Researcher: The target is the bacterial protein CcgAII: MTTQTLEQTLEDFRRQCESFARKQQPRCGLIYELYQRRLSADIDGYLAGVPAEYREELIAVARREFDYLTQDEIAEEIRQDRENDYCSHGIERNCCPLGCGDLDDY

The starting antibody Fv is: VH: QVQLVQSGAEVKKPGASVKVSCKAFGYTSGLLPIHWVRQAPGQGLEWVGWIIRIIGITNYAQKFQGRVTMTRDTSISTAYMELSRLRSDDTAVYYCARNGPKTPGLDIWGQGTMVTVSS VL: DIQMTQSPSSVSASVGDRVTIACRASESVGSFLNWYQQRPGKAPQLLIYAASVLQSGVPSRFSGSGSGTDFTLTINSLQPEDFATYYCQQAKGTTLTFGGGTKLEIK

Predicted structure:
């Protein structure tokens, strides 16, 4: 049917990403890695419903303005953190605010 | 290479307002909080609040509720702190500092902005 | 608000000495405790985060210990450049509180 311009789609996307960021902030405190990962998951949910022709441009905005990481990038970061004795929250296992030193959550 | 550069010193009268800026260079994440911390002459550090620049969400120390406003301009990577109804005991150096991405501490600090409130 | 109490408020020591600075929180902060060094006329610098982890570039003569409410910063073999004021800071939740500071003076 009627297709939005790229500019209109980008503006709608930015507003939605801001809404996701406002939703996630109180749930994450000041733990940046947790905030980044949860925001990225919400963005993935939105991108699934966007026409494929705009998806690369939306991903570029998400990366630049909202620190977006793909699920594959997040999984690789978590794998690297485990090899370096970090928990899935990106903090050293023994100093993680969420008590990750005992591997209770994994 | 990450650097926070603050606006210059200010001299104000009691009852006025002051607005201090903090521009980030080599720093890309608006998700990281920018904190404001002040230090009166010869005194310790006092946390004022933080802002998350990308969405403009703020959190203020209870002491400053109602007198402080933190804002941002994302197009120039700048955070602002405005303090109103100034009193002589607001005389201090005001620092901005960022929350570290991998460390739960304030790992990069601005050079400080002296605000002097005198009658 | 979580109150942070540092002691002593000042200490005099000689180059080569071991210095210990204490920080107490009014309620448990777990390991969410940071230490800062502030040289005269300069902005503070992060020294230790998460109670015991040295920030990159910090000499190994600095160490931090403790959890819960009682924390310690230790400087082994004091050097002339360590002449500064030291602050602890709790980072539990979304608010921050600093200790009153400990001024380290070299005899």
């Amino acid at each position: 049917m009627t297709t939005q311009t790229l500019e209109q789609t980008l503006e709608d996307f930015r507003r939605q990403c801001e809404s996701f960021a406002r939703k996630q902030q109180p749930r994450c405190g000041l733990i940046y890695e947790l905030y980044q990962r949860r925001l990225s998951a919400d963005i993935d949910g939105y991108l699934a419903g966007v026409p494929a022709e705009y998806r690369e441009e939306l991903i570029a905005v998400a990366r630049r303005e909202f620190d977006y990481l793909t699920q594959d990038e997040i999984a690789e970061e978590i794998r690297q953190d485990r090899e370096n004795d970090y928990c899935s929250h990106g903090i050293e296992r023994n100093c993680c605010p969420l008590g990750c030193g005992d591997l209770d959550d994994y | 290479q990450v650097q926070l550069v603050q606006s210059g010193a200010e001299v104000k009268k009691p009852g006025a307002s002051v607005k201090v800026s903090c521009k980030a260079f080599g720093y890309t994440s608006g998700l990281l909080p920018i904190h404001w911390v002040r230090q009166a002459p010869g005194q310790g550090l006092e946390w004022v609040g933080w802002i998350i620049r990308i969405i403009g969400i703020t959190n203020y120390a209870q002491k400053f509720q109602g007198r402080v406003t933190m804002t941002r301009d994302t197009s120039i990577s700048t955070a602002y702190m405005e303090l109103s109804r100034l009193r002589s005991d607001d005389t201090a150096v005001y620092y901005c500092a960022r929350n570290g991405p991998k460390t739960p501490g304030l790992d990069i600090w601005g050079q400080g902005t002296m605000v002097t409130v005198s009658s | 608000d979580i109150q942070m109490t540092q002691s002593p408020s000042s200490v005099s020591a000689s180059v080569g000495d071991r210095v210990t600075i204490a920080c107490r929180a009014s309620e448990s902060v777990g390991s969410f405790l940071n230490w800062y060094q502030q040289r005269p006329g300069k902005a503070p610098q992060l020294l230790i985060y998460a109670a015991s982890v040295l920030q990159s570039g910090v000499p190994s003569r600095f160490s931090g210990s403790g959890s819960g409410t009682d924390f310690t910063l230790t400087i082994n073999s004091l050097q002339p450049e360590d002449f500064a004021t030291y602050y602890c800071q709790q980072a539990k939740g979304t608010t921050l509180t600093f200790g009153g500071g400990t001024k380290l003076e070299i005899k």

Modeller: All structures here, and all verdicts on whether binding improves, worsens or holds, are computed rather than measured.

Researcher: Numbering sequentially along each chain, the first substitution is VH p.Ile57Leu, in CDR-H2, where isoleucine rests against target Arg22. What happens?

Modeller: The design ranks higher and becomes the reference. Leucine lies against target Gln25 instead, VH Lys102 gains a salt bridge to target Asp81, and VL Val53 meets target Glu92. Moving the side chain's branch outward may suit this helix better.

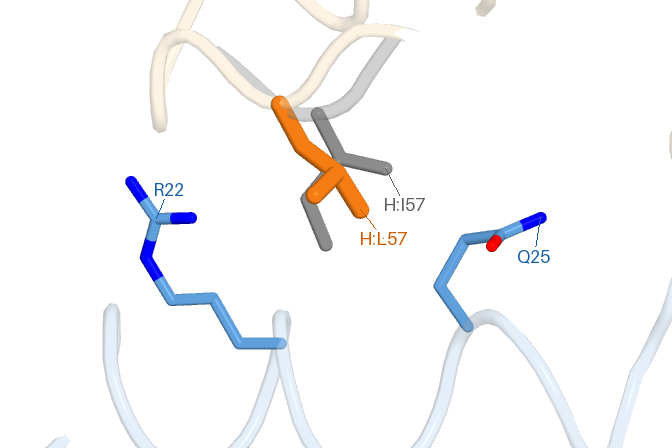
VH p.Ile57Leu with target Arg22 and Gln25, showing the old side chain in gray, the new in orange and target residues in blue. Here and below, any dashes link polar atoms that lie close in one sampled model; the description keeps to bonds found in a majority of the models.

Researcher: VL Ser31, in CDR-L1, has no stable contact. What does p.Ser31Asn do?

Modeller: It ranks about level with the reference, which stays. Asparagine only grazes target Ile91, probably too lightly to matter.

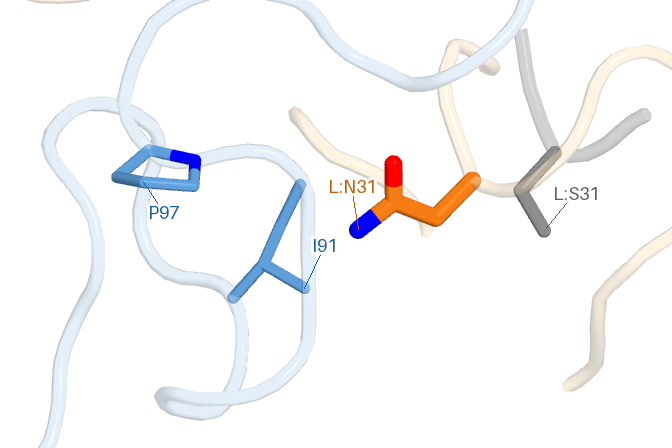
VL p.Ser31Asn with target Ile91 and Pro97.

Researcher: And VL p.Thr94Asn, in CDR-L3, where threonine sits against target Gly29?

Modeller: This design is expected to be a stronger binder and takes over as the reference. Asparagine hydrogen-bonds to target Gln25, suggesting that its amide reaches a partner the shorter threonine misses.

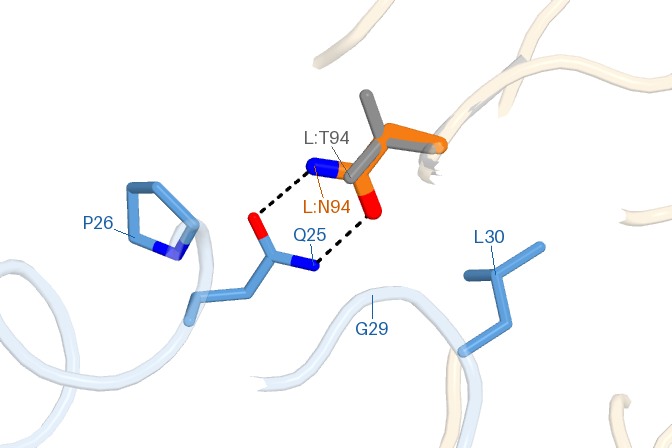
VL p.Thr94Asn with target Gln25, Pro26, Gly29 and Leu30.

Researcher: VL Ser31 now brushes target Cys95. How does p.Ser31Asn fare in this setting?

Modeller: Predicted binding is essentially unchanged, so the reference keeps serine. Asparagine forms a hydrogen bond to the backbone of target Cys95, which may only repay the cost of displacing water.

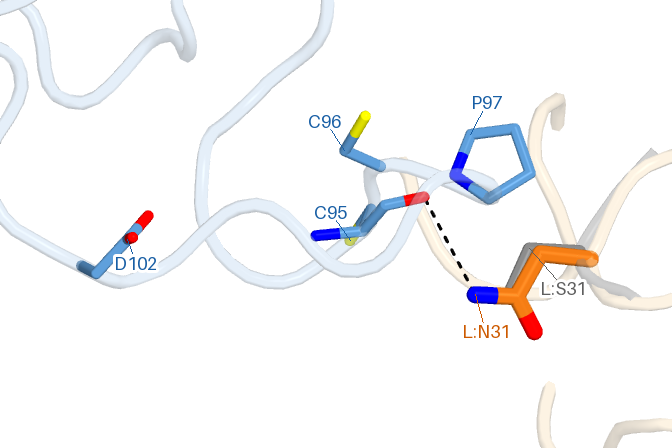
VL p.Ser31Asn with target Cys95, Cys96, Pro97 and Asp102.

Researcher: Suppose VL p.Ser31Asn comes with VH p.Gly30Leu in CDR-H1 and VH p.Asp107Ile in CDR-H3. The serine brushes target Cys95, and neither VH residue has a lasting contact.

Modeller: By the model, that design is more likely to bind, and all three substitutions enter the reference. VH Leu30 just reaches target Glu65, while VH Ile107 and VL Asn31 have no consistent partner. Elsewhere, VL Gly93 gains a main-chain hydrogen bond with the backbone of target Leu30. The loops may settle differently, but no single substitution can take the credit.

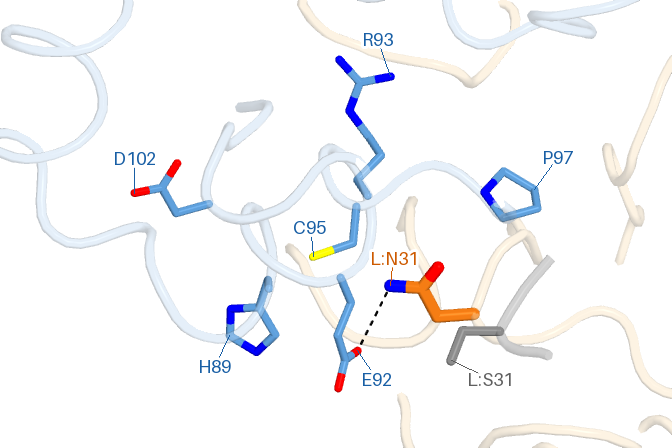
VL p.Ser31Asn with target His89, Glu92, Arg93, Cys95, Pro97 and Asp102.

Researcher: In CDR-H3, VH Pro101 leans on target Tyr32. What about p.Pro101Ile?

Modeller: The ranking hardly moves, and proline stays. Isoleucine lies against the same tyrosine, so either nonpolar side chain seems able to cover the ring.

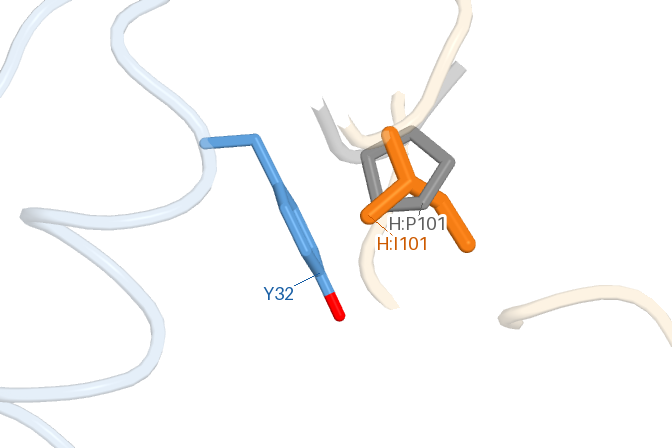
VH p.Pro101Ile with target Tyr32.

Researcher: What does VH p.Leu57His do, given that leucine touches target Gln25?

Modeller: It ranks lower and is dropped. Histidine hydrogen-bonds to target Gln25 and touches target Arg22 and Pro26, and VH Leu31, Pro33 and Ile55 pick up contacts. However, VH Trp50 loses target Gln25, VH Ile55 loses target Glu18, and the VL Gly93 backbone bond disappears. The polar ring appears to rearrange its neighbours at a cost the new contacts do not cover.

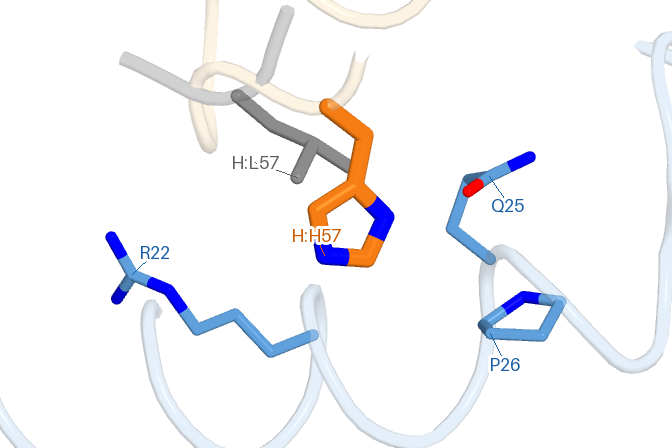
VH p.Leu57His with target Arg22, Gln25 and Pro26.

Researcher: VH Leu31, in CDR-H1, nestles among target Tyr32, Tyr35, Leu39 and Asp67. How does p.Leu31Thr compare?

Modeller: A much weaker binder is expected, so leucine remains. No reliable arrangement of the complex emerges, leaving no new contacts to read. Threonine is probably too short and polar to fill this largely hydrophobic site.

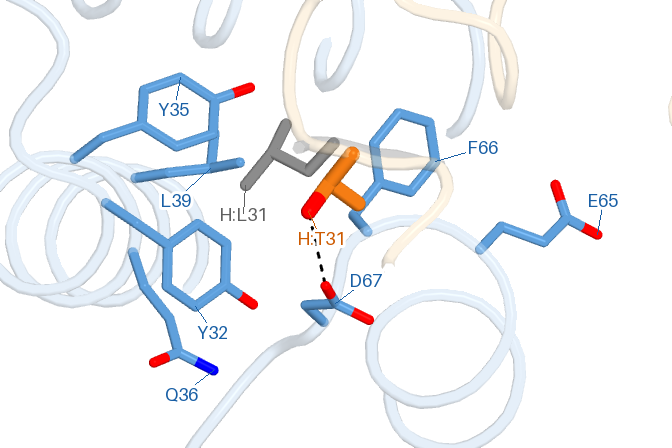
VH p.Leu31Thr with target Tyr32, Tyr35, Gln36, Leu39, Glu65, Phe66 and Asp67.

Researcher: And VL p.Gly93Asp, at the CDR-L3 glycine whose backbone bonds to target Leu30?

Modeller: By the model it is about as likely to bind, and the reference stands. Aspartate skims target Gly29 and Leu30 without that bond, so the bond alone does not seem essential.

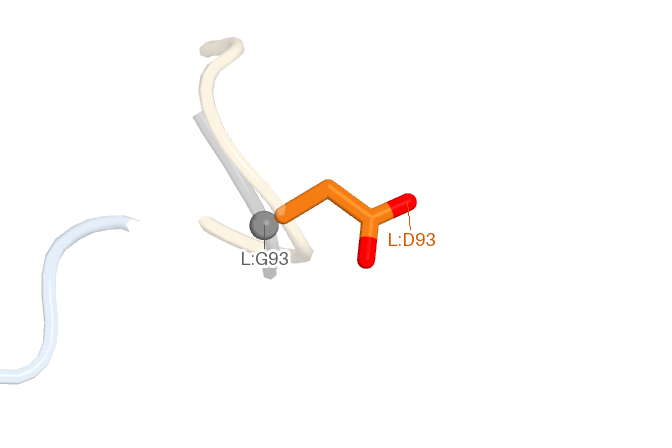
VL p.Gly93Asp, with no target residue near enough to draw.

Researcher: Take VH p.Leu30Gly, VH p.Ile54Leu and VL p.Asn31Asp together. VH Leu30 grazes target Glu65, VH Ile54 in CDR-H2 presses against target Glu65 and Phe66, and VL Asn31 has no regular partner.

Modeller: The combination ranks lower and is set aside. VH Leu54 holds target Phe66 but not Glu65, the other new residues make no stable contact, and VH Leu31 loses target Tyr32. Looser packing around these target helices could be responsible, though the individual effects cannot be separated.

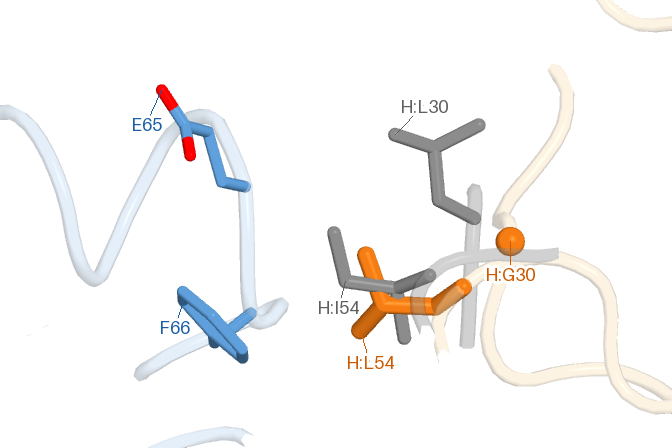
VH p.Ile54Leu and p.Leu30Gly with target Glu65 and Phe66.

Researcher: VL Leu96, in CDR-L3, lightly touches target Leu30. What follows from p.Leu96Val?

Modeller: Expected binding is similar, and the reference is unchanged. Valine makes the same glancing contact, so the shorter side chain apparently gives up little.

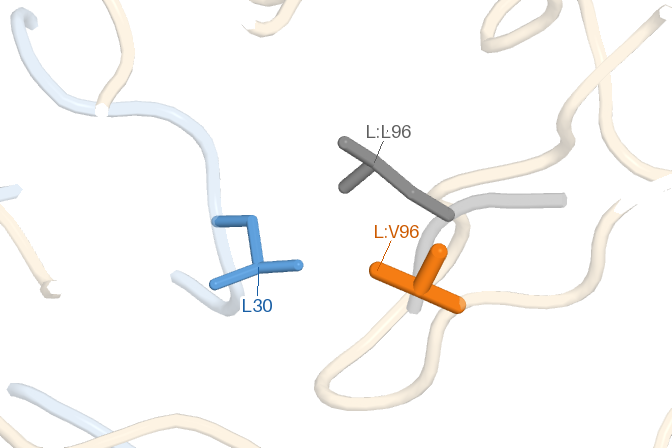
VL p.Leu96Val with target Leu30.

Researcher: VH Ile55, in CDR-H2, lies across target Glu18, Ala21 and Arg22, with a backbone hydrogen bond to that arginine. What about p.Ile55Asp?

Modeller: The model makes this design far less likely to bind, and isoleucine is retained. The Fv cannot be placed on the target with confidence. Although aspartate might in principle pair with the arginine, it probably removes needed nonpolar surface and brings a negative charge near target Glu18.

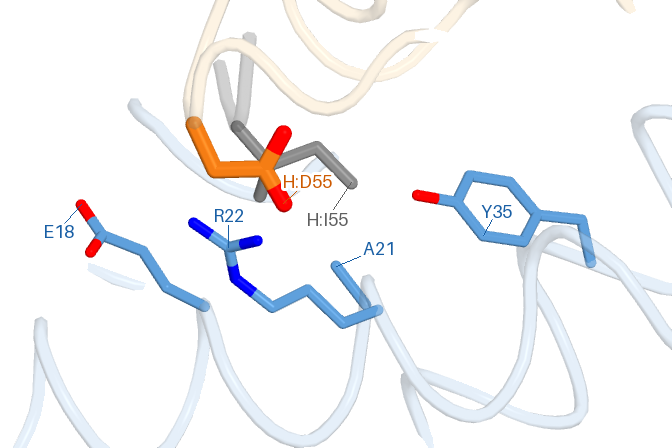
VH p.Ile55Asp with target Glu18, Ala21, Arg22 and Tyr35.

Researcher: How does VL p.Ser52Leu do, at a CDR-L2 serine without a persistent contact?

Modeller: It ranks alongside the reference and is not carried forward. Leucine meets target Cys95, and VL Asn31 meets target Pro97. Extra contact with this stretch seems to add little.

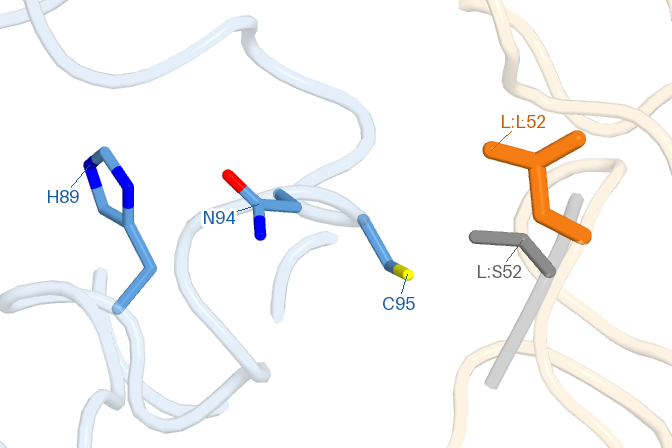
VL p.Ser52Leu with target His89, Asn94 and Cys95.

Researcher: Consider VH p.Pro101Arg, VH p.Ile107Ala and VL p.Asn94Asp. The proline touches target Tyr32, the isoleucine has no firm contact, and the asparagine bonds to target Gln25 while resting on target Gly29.

Modeller: That design ranks far lower, so the reference holds. Arginine keeps target Tyr32 and adds a salt bridge to target Glu77, alanine finds no partner, and aspartate merely brushes target Leu30. The Fv shifts, bringing VH Leu31 against target Gln36, but VH Trp50 loses target Gln25, VL Phe32 loses target Ile31, and the VL Gly93 bond breaks. Losing the VL Asn94 amide is a plausible cause, though it is not isolated here.

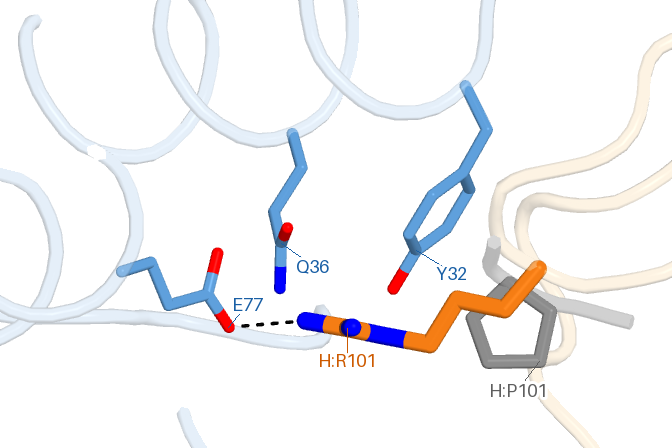
VH p.Pro101Arg with target Tyr32, Gln36 and Glu77.

Researcher: What of VH p.His35Ile, VH p.Leu57Ala and VL p.Ser52His? The CDR-H1 histidine skims target Leu30, the leucine sits on target Gln25, and the serine has no settled partner.

Modeller: This is expected to be a weaker binder, and none of it is kept. Neither new VH residue keeps a contact, while VL His52 meets target Asn94. VH Ser29 gains target Tyr32 and VH Pro33 gains target Leu30, but the VL Gly93 bond goes. Alanine may be too short to cover target Gln25, although the other substitutions could contribute.

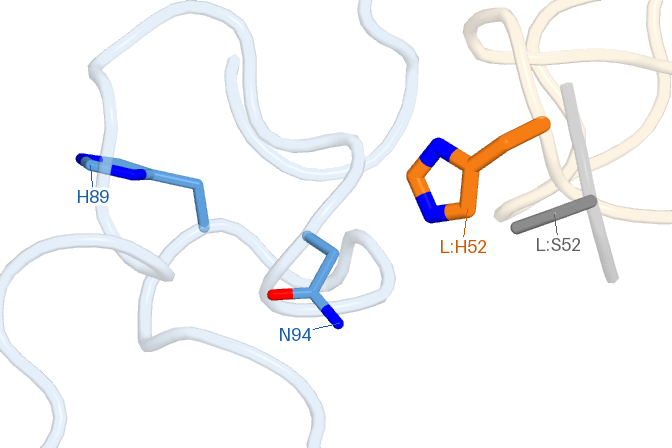
VL p.Ser52His with target His89 and Asn94.

Researcher: And VH p.Leu57Ile with VL p.Asn94Thr and VL p.Thr95Val? The leucine and asparagine both engage target Gln25, the asparagine also touches target Gly29, and VL Thr95 grazes target Leu30.

Modeller: Binding is much less likely, by the model, and the reference stays. VH Ile57 returns to target Arg22, VL Thr94 rests on target Gly29 and Leu30, and VL Val95 has no lasting contact. Again VH Trp50 loses target Gln25, VL Phe32 loses target Ile31, and the VL Gly93 bond is absent. Two favorable substitutions are undone, which points to the loss of contact around target Gln25, though the valine's share is unknown.

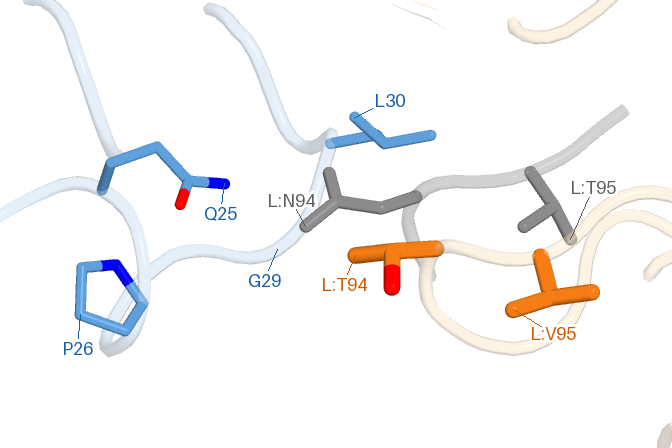
VL p.Asn94Thr and p.Thr95Val with target Gln25, Pro26, Gly29 and Leu30.

Researcher: What does VH p.Pro101Lys do on its own, replacing the proline against target Tyr32?

Modeller: It ranks about the same, leaving the reference in place. Lysine also lies against that tyrosine, presumably through its hydrocarbon stem, although VH Leu31 loses its contact with it.

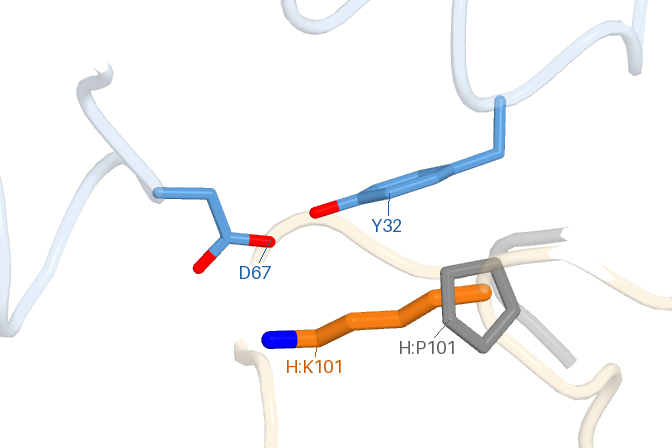
VH p.Pro101Lys with target Tyr32 and Asp67.

Researcher: Which design is best overall?

Modeller: The one carrying VH p.Gly30Leu, p.Ile57Leu and p.Asp107Ile, with VL p.Ser31Asn and p.Thr94Asn. It ranks far higher than the start, and its interface is predicted with confidence.

Its sequence is: VH: QVQLVQSGAEVKKPGASVKVSCKAFGYTSLLLPIHWVRQAPGQGLEWVGWIIRIIGLTNYAQKFQGRVTMTRDTSISTAYMELSRLRSDDTAVYYCARNGPKTPGLIIWGQGTMVTVSS VL: DIQMTQSPSSVSASVGDRVTIACRASESVGNFLNWYQQRPGKAPQLLIYAASVLQSGVPSRFSGSGSGTDFTLTINSLQPEDFATYYCQQAKGNTLTFGGGTKLEIK

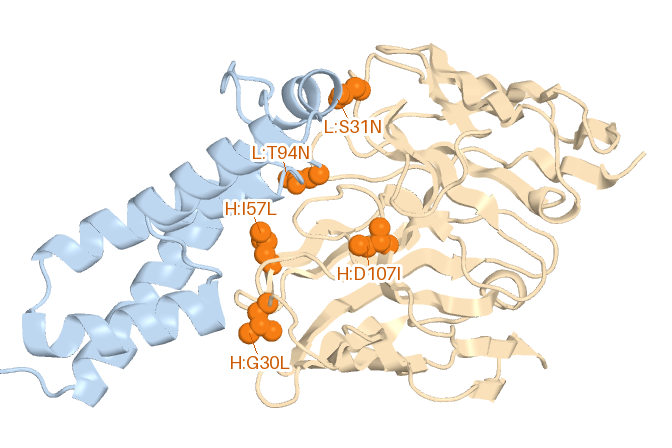
The final complex, with the target in pale blue, the binder in pale orange and side chains that differ from the start as orange spheres.

Researcher: What does this target want from a binder?

Modeller: The predictions favor two aliphatic anchors: VH Leu31 among target Tyr32, Tyr35 and Leu39, and VH Ile55 across target Glu18, Ala21 and Arg22. They also favor enclosing target Gln25, with leucine at VH 57 and a hydrogen-bonding asparagine at VL 94, alongside VH Trp50 and Ile52.

In the modelled interface, VH Ile54 also covers target Glu65 and Phe66, VH Ser29 bonds to target Asp67, and VH Lys102 pairs with target Glu77 and Asp81, though none is changed alone. VH 101 accepts proline, isoleucine or lysine against target Tyr32, and the single substitutions at VL 31, 52, 93 and 96 make little predicted difference.

The predictions argue against short polar or acidic residues at the anchors, histidine at VH 57, and combinations that strip contacts from target Gln25. An added hydrogen bond or salt bridge need not improve predicted binding, especially when the surrounding packing is disturbed.